Researcher: The target is DNA topoisomerase III from Bacillota, possibly just one domain: MFQTERVVIGKCPRCGESVYEGKKNYYCGNRACQFVMWKNDRFFEERGKAFTPKIAAALLKDGKAKVKGLRSMKTGKTYDGTVLLADTGGKYVNYRVEQRGKN

The starting antibody Fv is: VH: DVQLVESGGGLVQPGGSRKLSCAASGFTSNIPAIHWVRQAPEMGLEWVAYIYGRGRFSYYGDTVKGRFTISRDNPKNTLFLQMTSLRSEDTAMYYCARDGIKDGLLTQAMAYWGQGTSVTVSS VL: NIMLTQSPSSLAVSAGERVTMSCKSTQSLLYEFDGKNYLAWYQQKPGQSPKLLIYWASTRASGVPDRFTGSGSGTDFTLTINSVQPEDLAVYYCHQGVNGNTFGGGTKLEIK

The predicted pose of the binder on its target:
């Protein structure tokens, strides 16, 4: 009997177990950990960017991802930036764009 | 049973540094994260920092970001808070605290607290 | 991000009276995917560390007397002490864990 295997995209930053791609999210396989990144998170939707498995994998590996084609919430123009994983231990996982003024 | 013990507080001059420790016992080391929470004299509670059980990423409150570093020695079940560029407003009791679990689920509430260690930054 | 406002800042009551205190959030504390409000209440007696009383808005932590009840959802939450005892003299803090970690400013309870 064929069984559908879950697609692993990285390691959970909270518990170190595998993170899988689901239909609507990227989730830690460890039920007690409850780490979840939602594909429809407002951060990406407001910036006109699909939260792809490639972006999610980079966030899980490096805590950051270089992302092209973000939409500025102020001007509506597109730009490229570095998205940082900003997980402070709450139920929701958050993200931010790295500030450019430091460079 | 479950116990958290802070140490390393004391008097420090402005601009100085101090490293706090939180010794944990009665826990498994790999699931609930540990927090630092502080309380200035006669003031409320302020969340300072958070690190997960396996310590890949650490997170900080805005008032301490860039100045404080949290780290963990998992074999010894010990958490550290390295503080630098200390200011008078960092004067506080510093607690370590750990999330609770109910029916295998993280509660996102700090069920375990240490007794605290006092840091005084004298101007 | 999420701010918690507690009221009143202080109150004094006689033993045996019913006490109600409020915690209001600038954003919903409901995590829609499990239906839980990630709001907790802590008690801090003079000279002591905080002690968890309530989590998930209304679930009592182990060993907490039945006189402590939590209620509310979304942005408005209440801690009720149904018959205040002398040992309940403390500051009470609310805390949210749905999006980061935030404490309210506290409510000081005195017993007359």
């Amino acid at each position: 009997m064929f069984q559908t295997e879950r697609v692993v995209i990285g390691k959970c930053p909270r518990c170190g177990e595998s993170v899988y791609e689901g239909k609507k999210n990227y989730y830690c396989g460890n039920r007690a950990c409850q780490f979840v990144m939602w594909k429809n998170d407002r951060f990406f939707e407001e910036r006109g960017k699909a939260f792809t498995p490639k972006i999610a994998a980079a966030l899980l590996k490096d805590g950051k991802a270089k992302v092209k084609g973000l939409r500025s919430m102020k001007t509506g123009k597109t730009y490229d930036g570095t998205v940082l994983l900003a997980d402070t231990g709450g139920k929701y996982v958050n993200y931010r764009v790295e500030q450019r003024g430091k460079n | 049973d479950v116990q958290l013990v802070e140490s390393g507080g004391g008097l420090v001059q402005p601009g100085g540094s101090r490293k706090l420790s939180c010794a944990a016992s009665g826990f498994t080391s790999n699931i609930p994260a540990i927090h630092w929470v502080r309380q200035a004299p006669e003031m409320g509670l302020e969340w300072v920092a958070y690190i997960y059980g396996r310590g890949r990423f650490s997170y900080y409150g805005d008032t301490v970001k860039g100045r404080f570093t949290i780290s963990r020695d998992n074999p010894k079940n010990t958490l550290f808070l390295q503080m630098t560029s200390l200011r008078s407003e960092d004067t506080a009791m510093y607690y370590c605290a750990r999330d609770g679990i109910k029916d295998g689920l993280l509660t996102q509430a700090m069920a375990y607290w240490g007794q605290g260690t006092s840091v005084t930054v004298s101007s | 991000n999420i701010m918690l406002t507690q009221s009143p800042s202080s109150l004094a009551v006689s033993a045996g009276e019913r006490v109600t205190m409020s915690c209001k959030s600038t954003q919903s504390l409901l995590y829609e995917f499990d239906g839980k409000n990630y709001l907790a209440w802590y008690q801090q007696k003079p000279g002591q560390s905080p002690k968890l009383l309530i989590y998930w808005a209304s679930t009592r932590a182990s060993g907490v007397p039945d006189r402590f009840t939590g209620s509310g959802s979304g942005t408005d939450f209440t801690l009720t002490i149904n018959s205040v005892q002398p040992e309940d003299l403390a500051v009470y803090y609310c805390h949210q864990g749905v999006n980061g970690n935030t404490f309210g400013g506290g409510t000081k309870l005195e017993i007359k």

Where does it sit?

Modeller: All structures and binding outcomes here are computed, not measured. Numbering is sequential along each chain; residues marked HC or LC are the antibody's, and the rest the target's. HC CDR2 covers P13 to C15 and reaches L60 and D87, while HC CDR3 meets the R31 to Q34 loop. LC CDR1 lies against W38, K91 and Y92, and LC CDR3 follows the loop from T88 to N94.

Researcher: What does the first step, HC N30G with HC Q108P, do?

Modeller: Predicted affinity falls sharply, and no reliable pose emerges. HC N30 only grazes C15 in the parent, whereas HC Q108 rests on K91. Proline might distort HC CDR3, but the two effects cannot be separated.

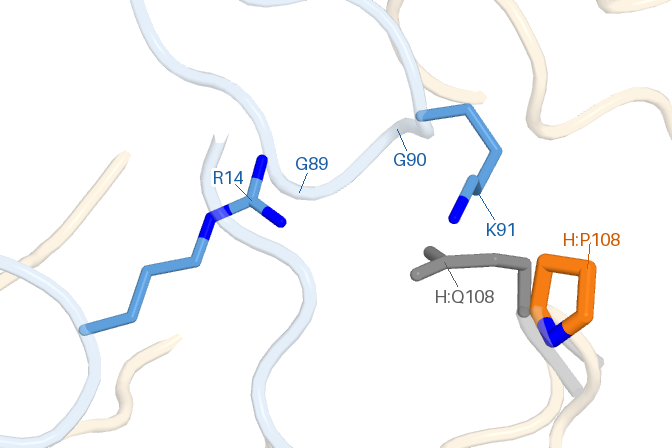
HC Q108P, overlaid on the parent's pose near target G89, G90 and K91, with the old side chain gray, the new orange and the target blue. Here and below, any dashes link polar atoms that lie close in one sampled model; a bond that most other predictions lack is treated as absent in the text.

Researcher: And LC F33Y with LC N101Y?

Modeller: Predicted binding is improved, making this the parent. LC Y33 keeps the ring against W38, adds contact with Y92 and hydrogen-bonds to N40. LC Y101 replaces a marginal contact with packing on G89 and G90, whose backbone is exposed for lack of side chains, and a hydrogen bond to G89. Either tyrosine could be responsible.

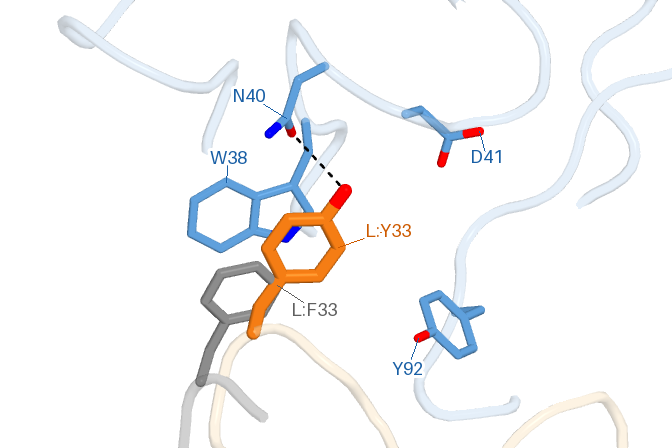
LC F33Y beside target W38, N40 and Y92.

Researcher: What about HC R54K with LC Y33N?

Modeller: The calculation strongly disfavors them, leaving the pose uncertain. HC R54 hardly reaches C15, and lysine keeps its charge. The likelier cause is asparagine at LC 33, probably too short to cover W38 and reach N40.

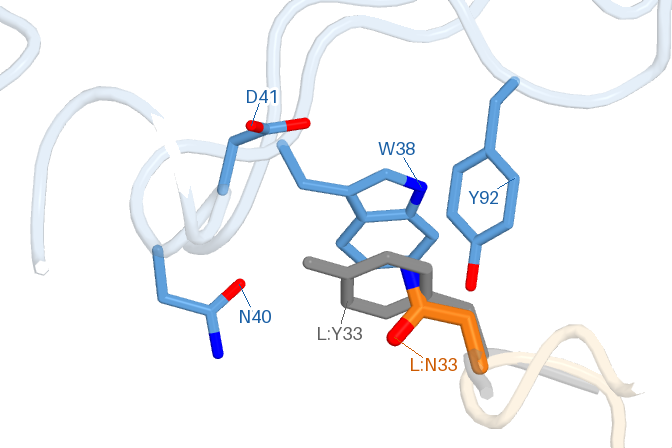
LC Y33N, overlaid on the parent's pose near target W38, N40 and Y92.

Researcher: LC L30M with LC Y38Q?

Modeller: Predicted binding is greatly reduced, with no dependable pose. LC L30 bonds to Y92 through its backbone, which methionine could also do. Glutamine, however, removes the LC Y38 ring that lies against K91, plausibly the greater loss.

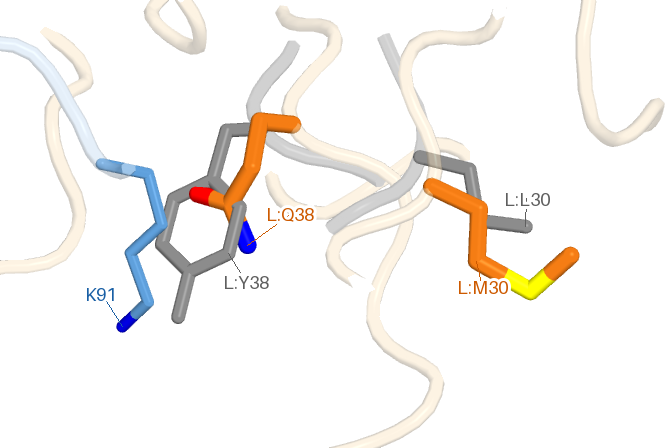
LC L30M and LC Y38Q with target K91.

Researcher: LC Y33G with LC G100D?

Modeller: Predicted affinity drops steeply, and the antibody cannot be placed with confidence. Glycine leaves no side chain for W38 or N40. Aspartate adds bulk and charge where the LC G100 backbone bonds to T88. Both could hurt.

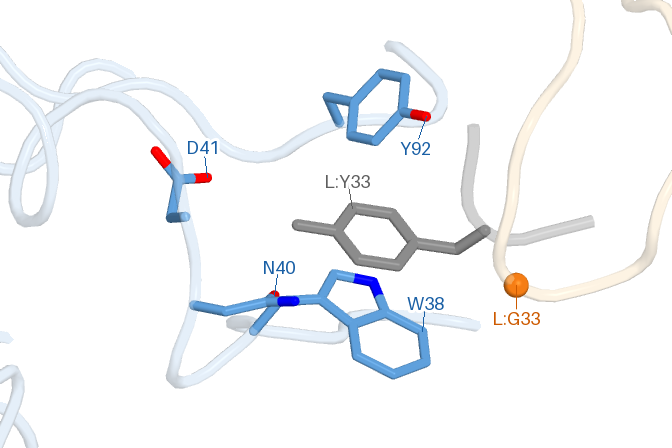
LC Y33G beside target W38, N40 and Y92.

Researcher: HC I101L with LC G97S?

Modeller: Predicted affinity rises, and both replacements are carried forward. The contacts do not explain it: neither residue at HC 101 touches the target steadily, and LC S97 keeps the same backbone bond to K91.

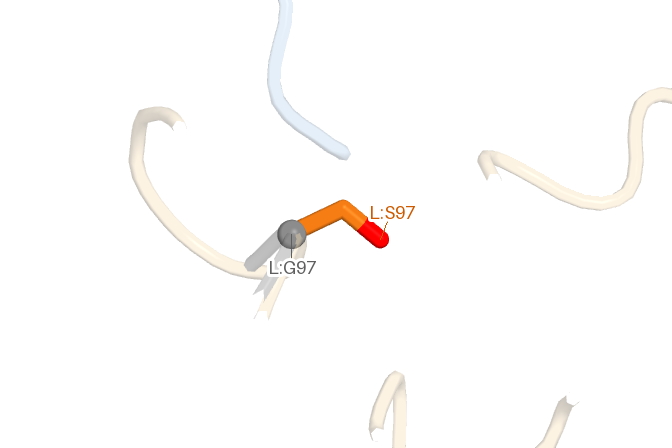
LC G97S, with no target residue close enough to be drawn.

Researcher: HC F57L with LC V98A?

Modeller: Predicted binding is essentially unchanged, so the parent stays. HC L57 holds P13 but loses D87. LC A98 gives up packing on Y92 yet keeps its backbone bonds to K91 and Y92, which may matter more. HC L105 gains contact with R31.

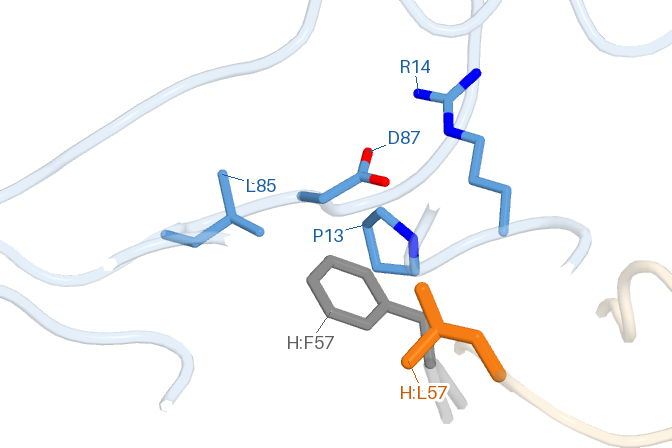
HC F57L near target P13, L85 and D87.

Researcher: HC F57I with HC D103L?

Modeller: This pair is disfavored by the calculation. Isoleucine, like leucine, keeps P13 and loses D87, so that loss alone seems insufficient. HC L103 loses the aspartate's faint contact with positively charged R31, and HC Q108 leaves K91. The missing charge or isoleucine's branching may be the cost.

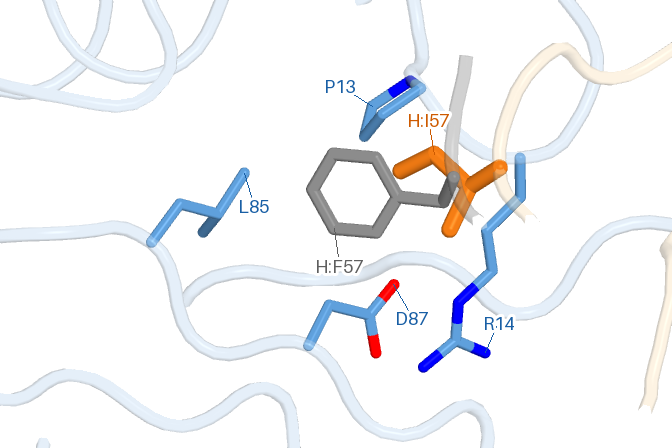
HC F57I near target P13, L85 and D87.

Researcher: HC L101A with LC Y31F?

Modeller: Predicted affinity falls a long way. HC 101 has no steady contact either way. LC F31 still lies against K91 and Y92, but without the hydroxyl it loses the hydrogen bond to W38. That is the visible suspect, although alanine could also loosen HC CDR3.

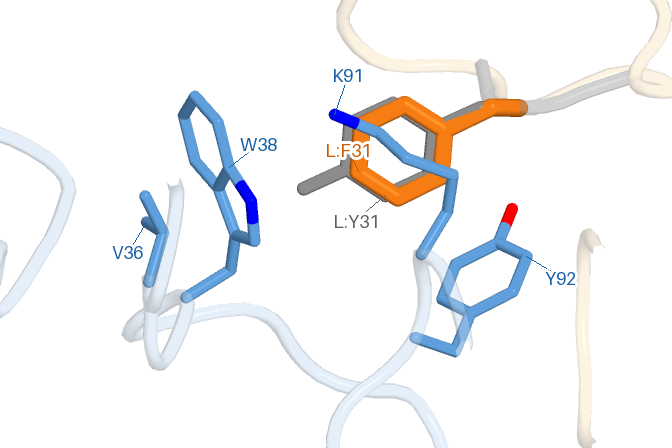
LC Y31F among target W38, K91 and Y92.

Researcher: HC R54L with LC G100A?

Modeller: The calculation shows no clear preference, and the parent is retained. HC R54 has no steady partner, and leucine merely brushes C15. LC A100 preserves the backbone bond to T88, suggesting room for a methyl group.

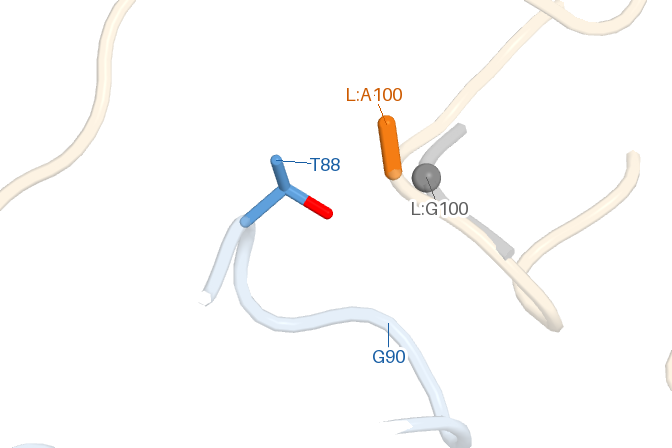
LC G100A beside target T88 and G90.

Researcher: HC L106F with LC Y31F?

Modeller: Predicted binding is much reduced. HC F106 stays on A32 and even adds a backbone bond to Q34, while LC F31 again loses the bond to W38. Two large falls with different partner replacements point toward that hydroxyl.

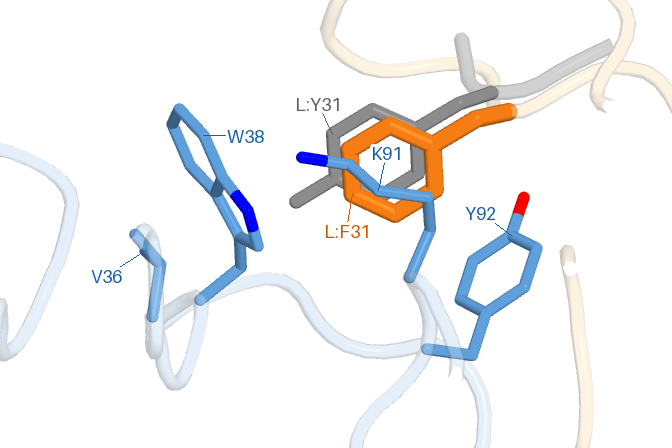
LC Y31F near target V36, W38, K91 and Y92.

Researcher: LC Y38G with LC N99D?

Modeller: They are heavily disfavored by the calculation, and the pose shifts. LC G38 cannot support K91. LC D99 trades contacts with Y92 and N94 for a salt bridge to R96, and LC Y31 loses its bond to W38. New HC contacts around L85 to T88 apparently do not compensate.

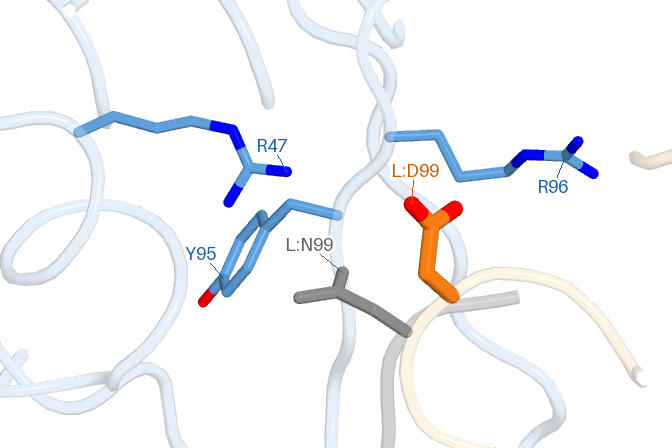
LC N99D near target R47, Y95 and R96, with the old binder overlaid on the new pose.

Researcher: HC G53L with LC V98Y?

Modeller: Predicted affinity rises, giving a new parent. LC Y98 keeps valine's backbone bonds and packing on Y92, while HC L53 loses glycine's slight touch on R14. The gains lie elsewhere: HC R56 forms a backbone bond with P13, and HC L106 with R31, though LC E32 and LC Y33 lose contact with Y92. The loops may settle differently, but neither replacement can be credited alone.

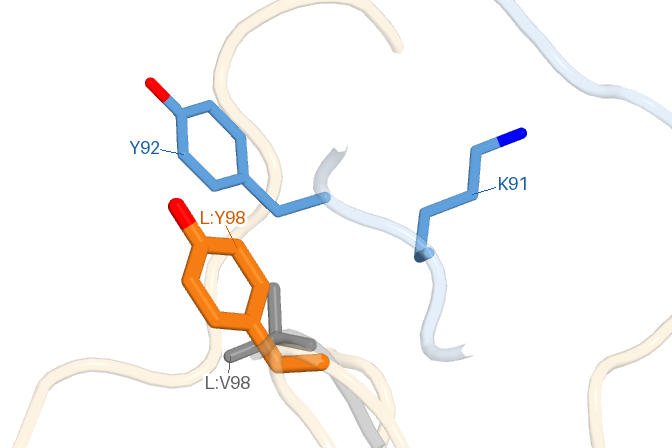
LC V98Y beside target K91 and Y92.

Researcher: HC R54F with HC L106I?

Modeller: Predicted binding is reduced. HC F54 only skims C15, where arginine also skims G16 and E17. HC I106 still covers A32 to Q34 but loses the backbone bond to R31, perhaps because it branches close to the main chain. Bonds from HC Y50 to G89 and HC R56 to L60 also disappear.

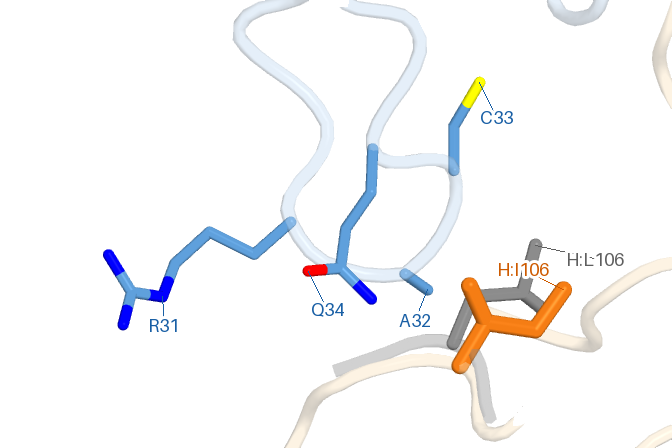
HC L106I against target R31, A32, C33 and Q34.

Researcher: LC Y33K with LC G100T?

Modeller: Predicted affinity falls. Lysine is long enough to keep both W38 and N40, which may explain a milder fall than with asparagine or glycine. LC T100 switches its backbone bond from T88 to G89, and HC contacts with L85, D87 and Q34 are lost. Threonine may crowd this spot.

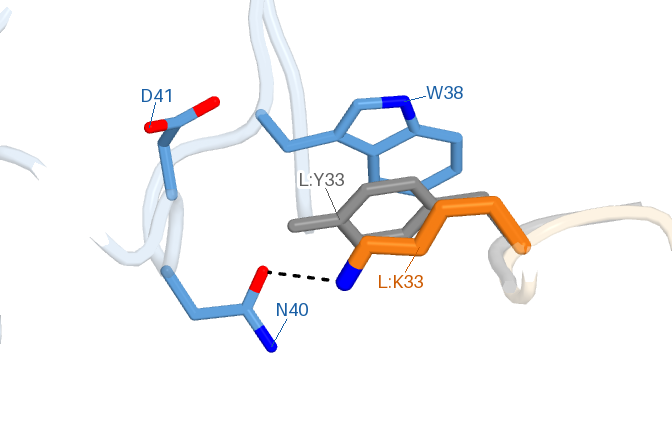
LC Y33K near target W38, N40 and D41.

Researcher: Which design comes out best?

Modeller: The one carrying HC G53L, HC I101L, LC F33Y, LC G97S, LC V98Y and LC N101Y. Its predicted binding is far better than the start's, with a confidently modelled interface: VH: DVQLVESGGGLVQPGGSRKLSCAASGFTSNIPAIHWVRQAPEMGLEWVAYIYLRGRFSYYGDTVKGRFTISRDNPKNTLFLQMTSLRSEDTAMYYCARDGLKDGLLTQAMAYWGQGTSVTVSS VL: NIMLTQSPSSLAVSAGERVTMSCKSTQSLLYEYDGKNYLAWYQQKPGQSPKLLIYWASTRASGVPDRFTGSGSGTDFTLTINSVQPEDLAVYYCHQSYNGYTFGGGTKLEIK

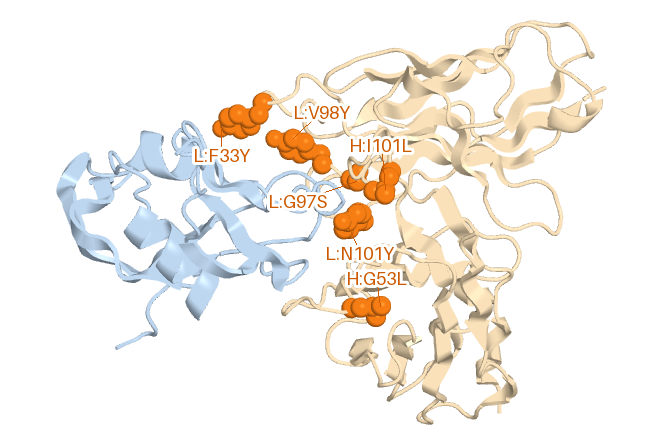
The final complex, with the target pale blue, the binder pale orange and side chains that differ from the start as orange spheres.

Researcher: What does this target want from a binder?

Modeller: The predictions favor tyrosines around W38 and the G89 to Y92 loop: LC Y31 bonding to W38, LC Y33 spanning W38 and N40, LC Y38 against K91, and LC Y101 over the glycines. LC 97, 98 and 100 hold that loop through backbone bonds, with a small residue preferred at LC 100, and LC N99 reaches N94. On the HC, they favor leucine at HC 106 along R31 to Q34, phenylalanine or leucine at HC 57 over P13, and keeping HC Y50, HC R56 and HC Y59.

Because replacements come in pairs, the cautions are inferences: avoid removing the LC Y31 hydroxyl, shrinking LC 33 or LC 38, putting aspartate at LC 99 or LC 100, and introducing proline at HC 108.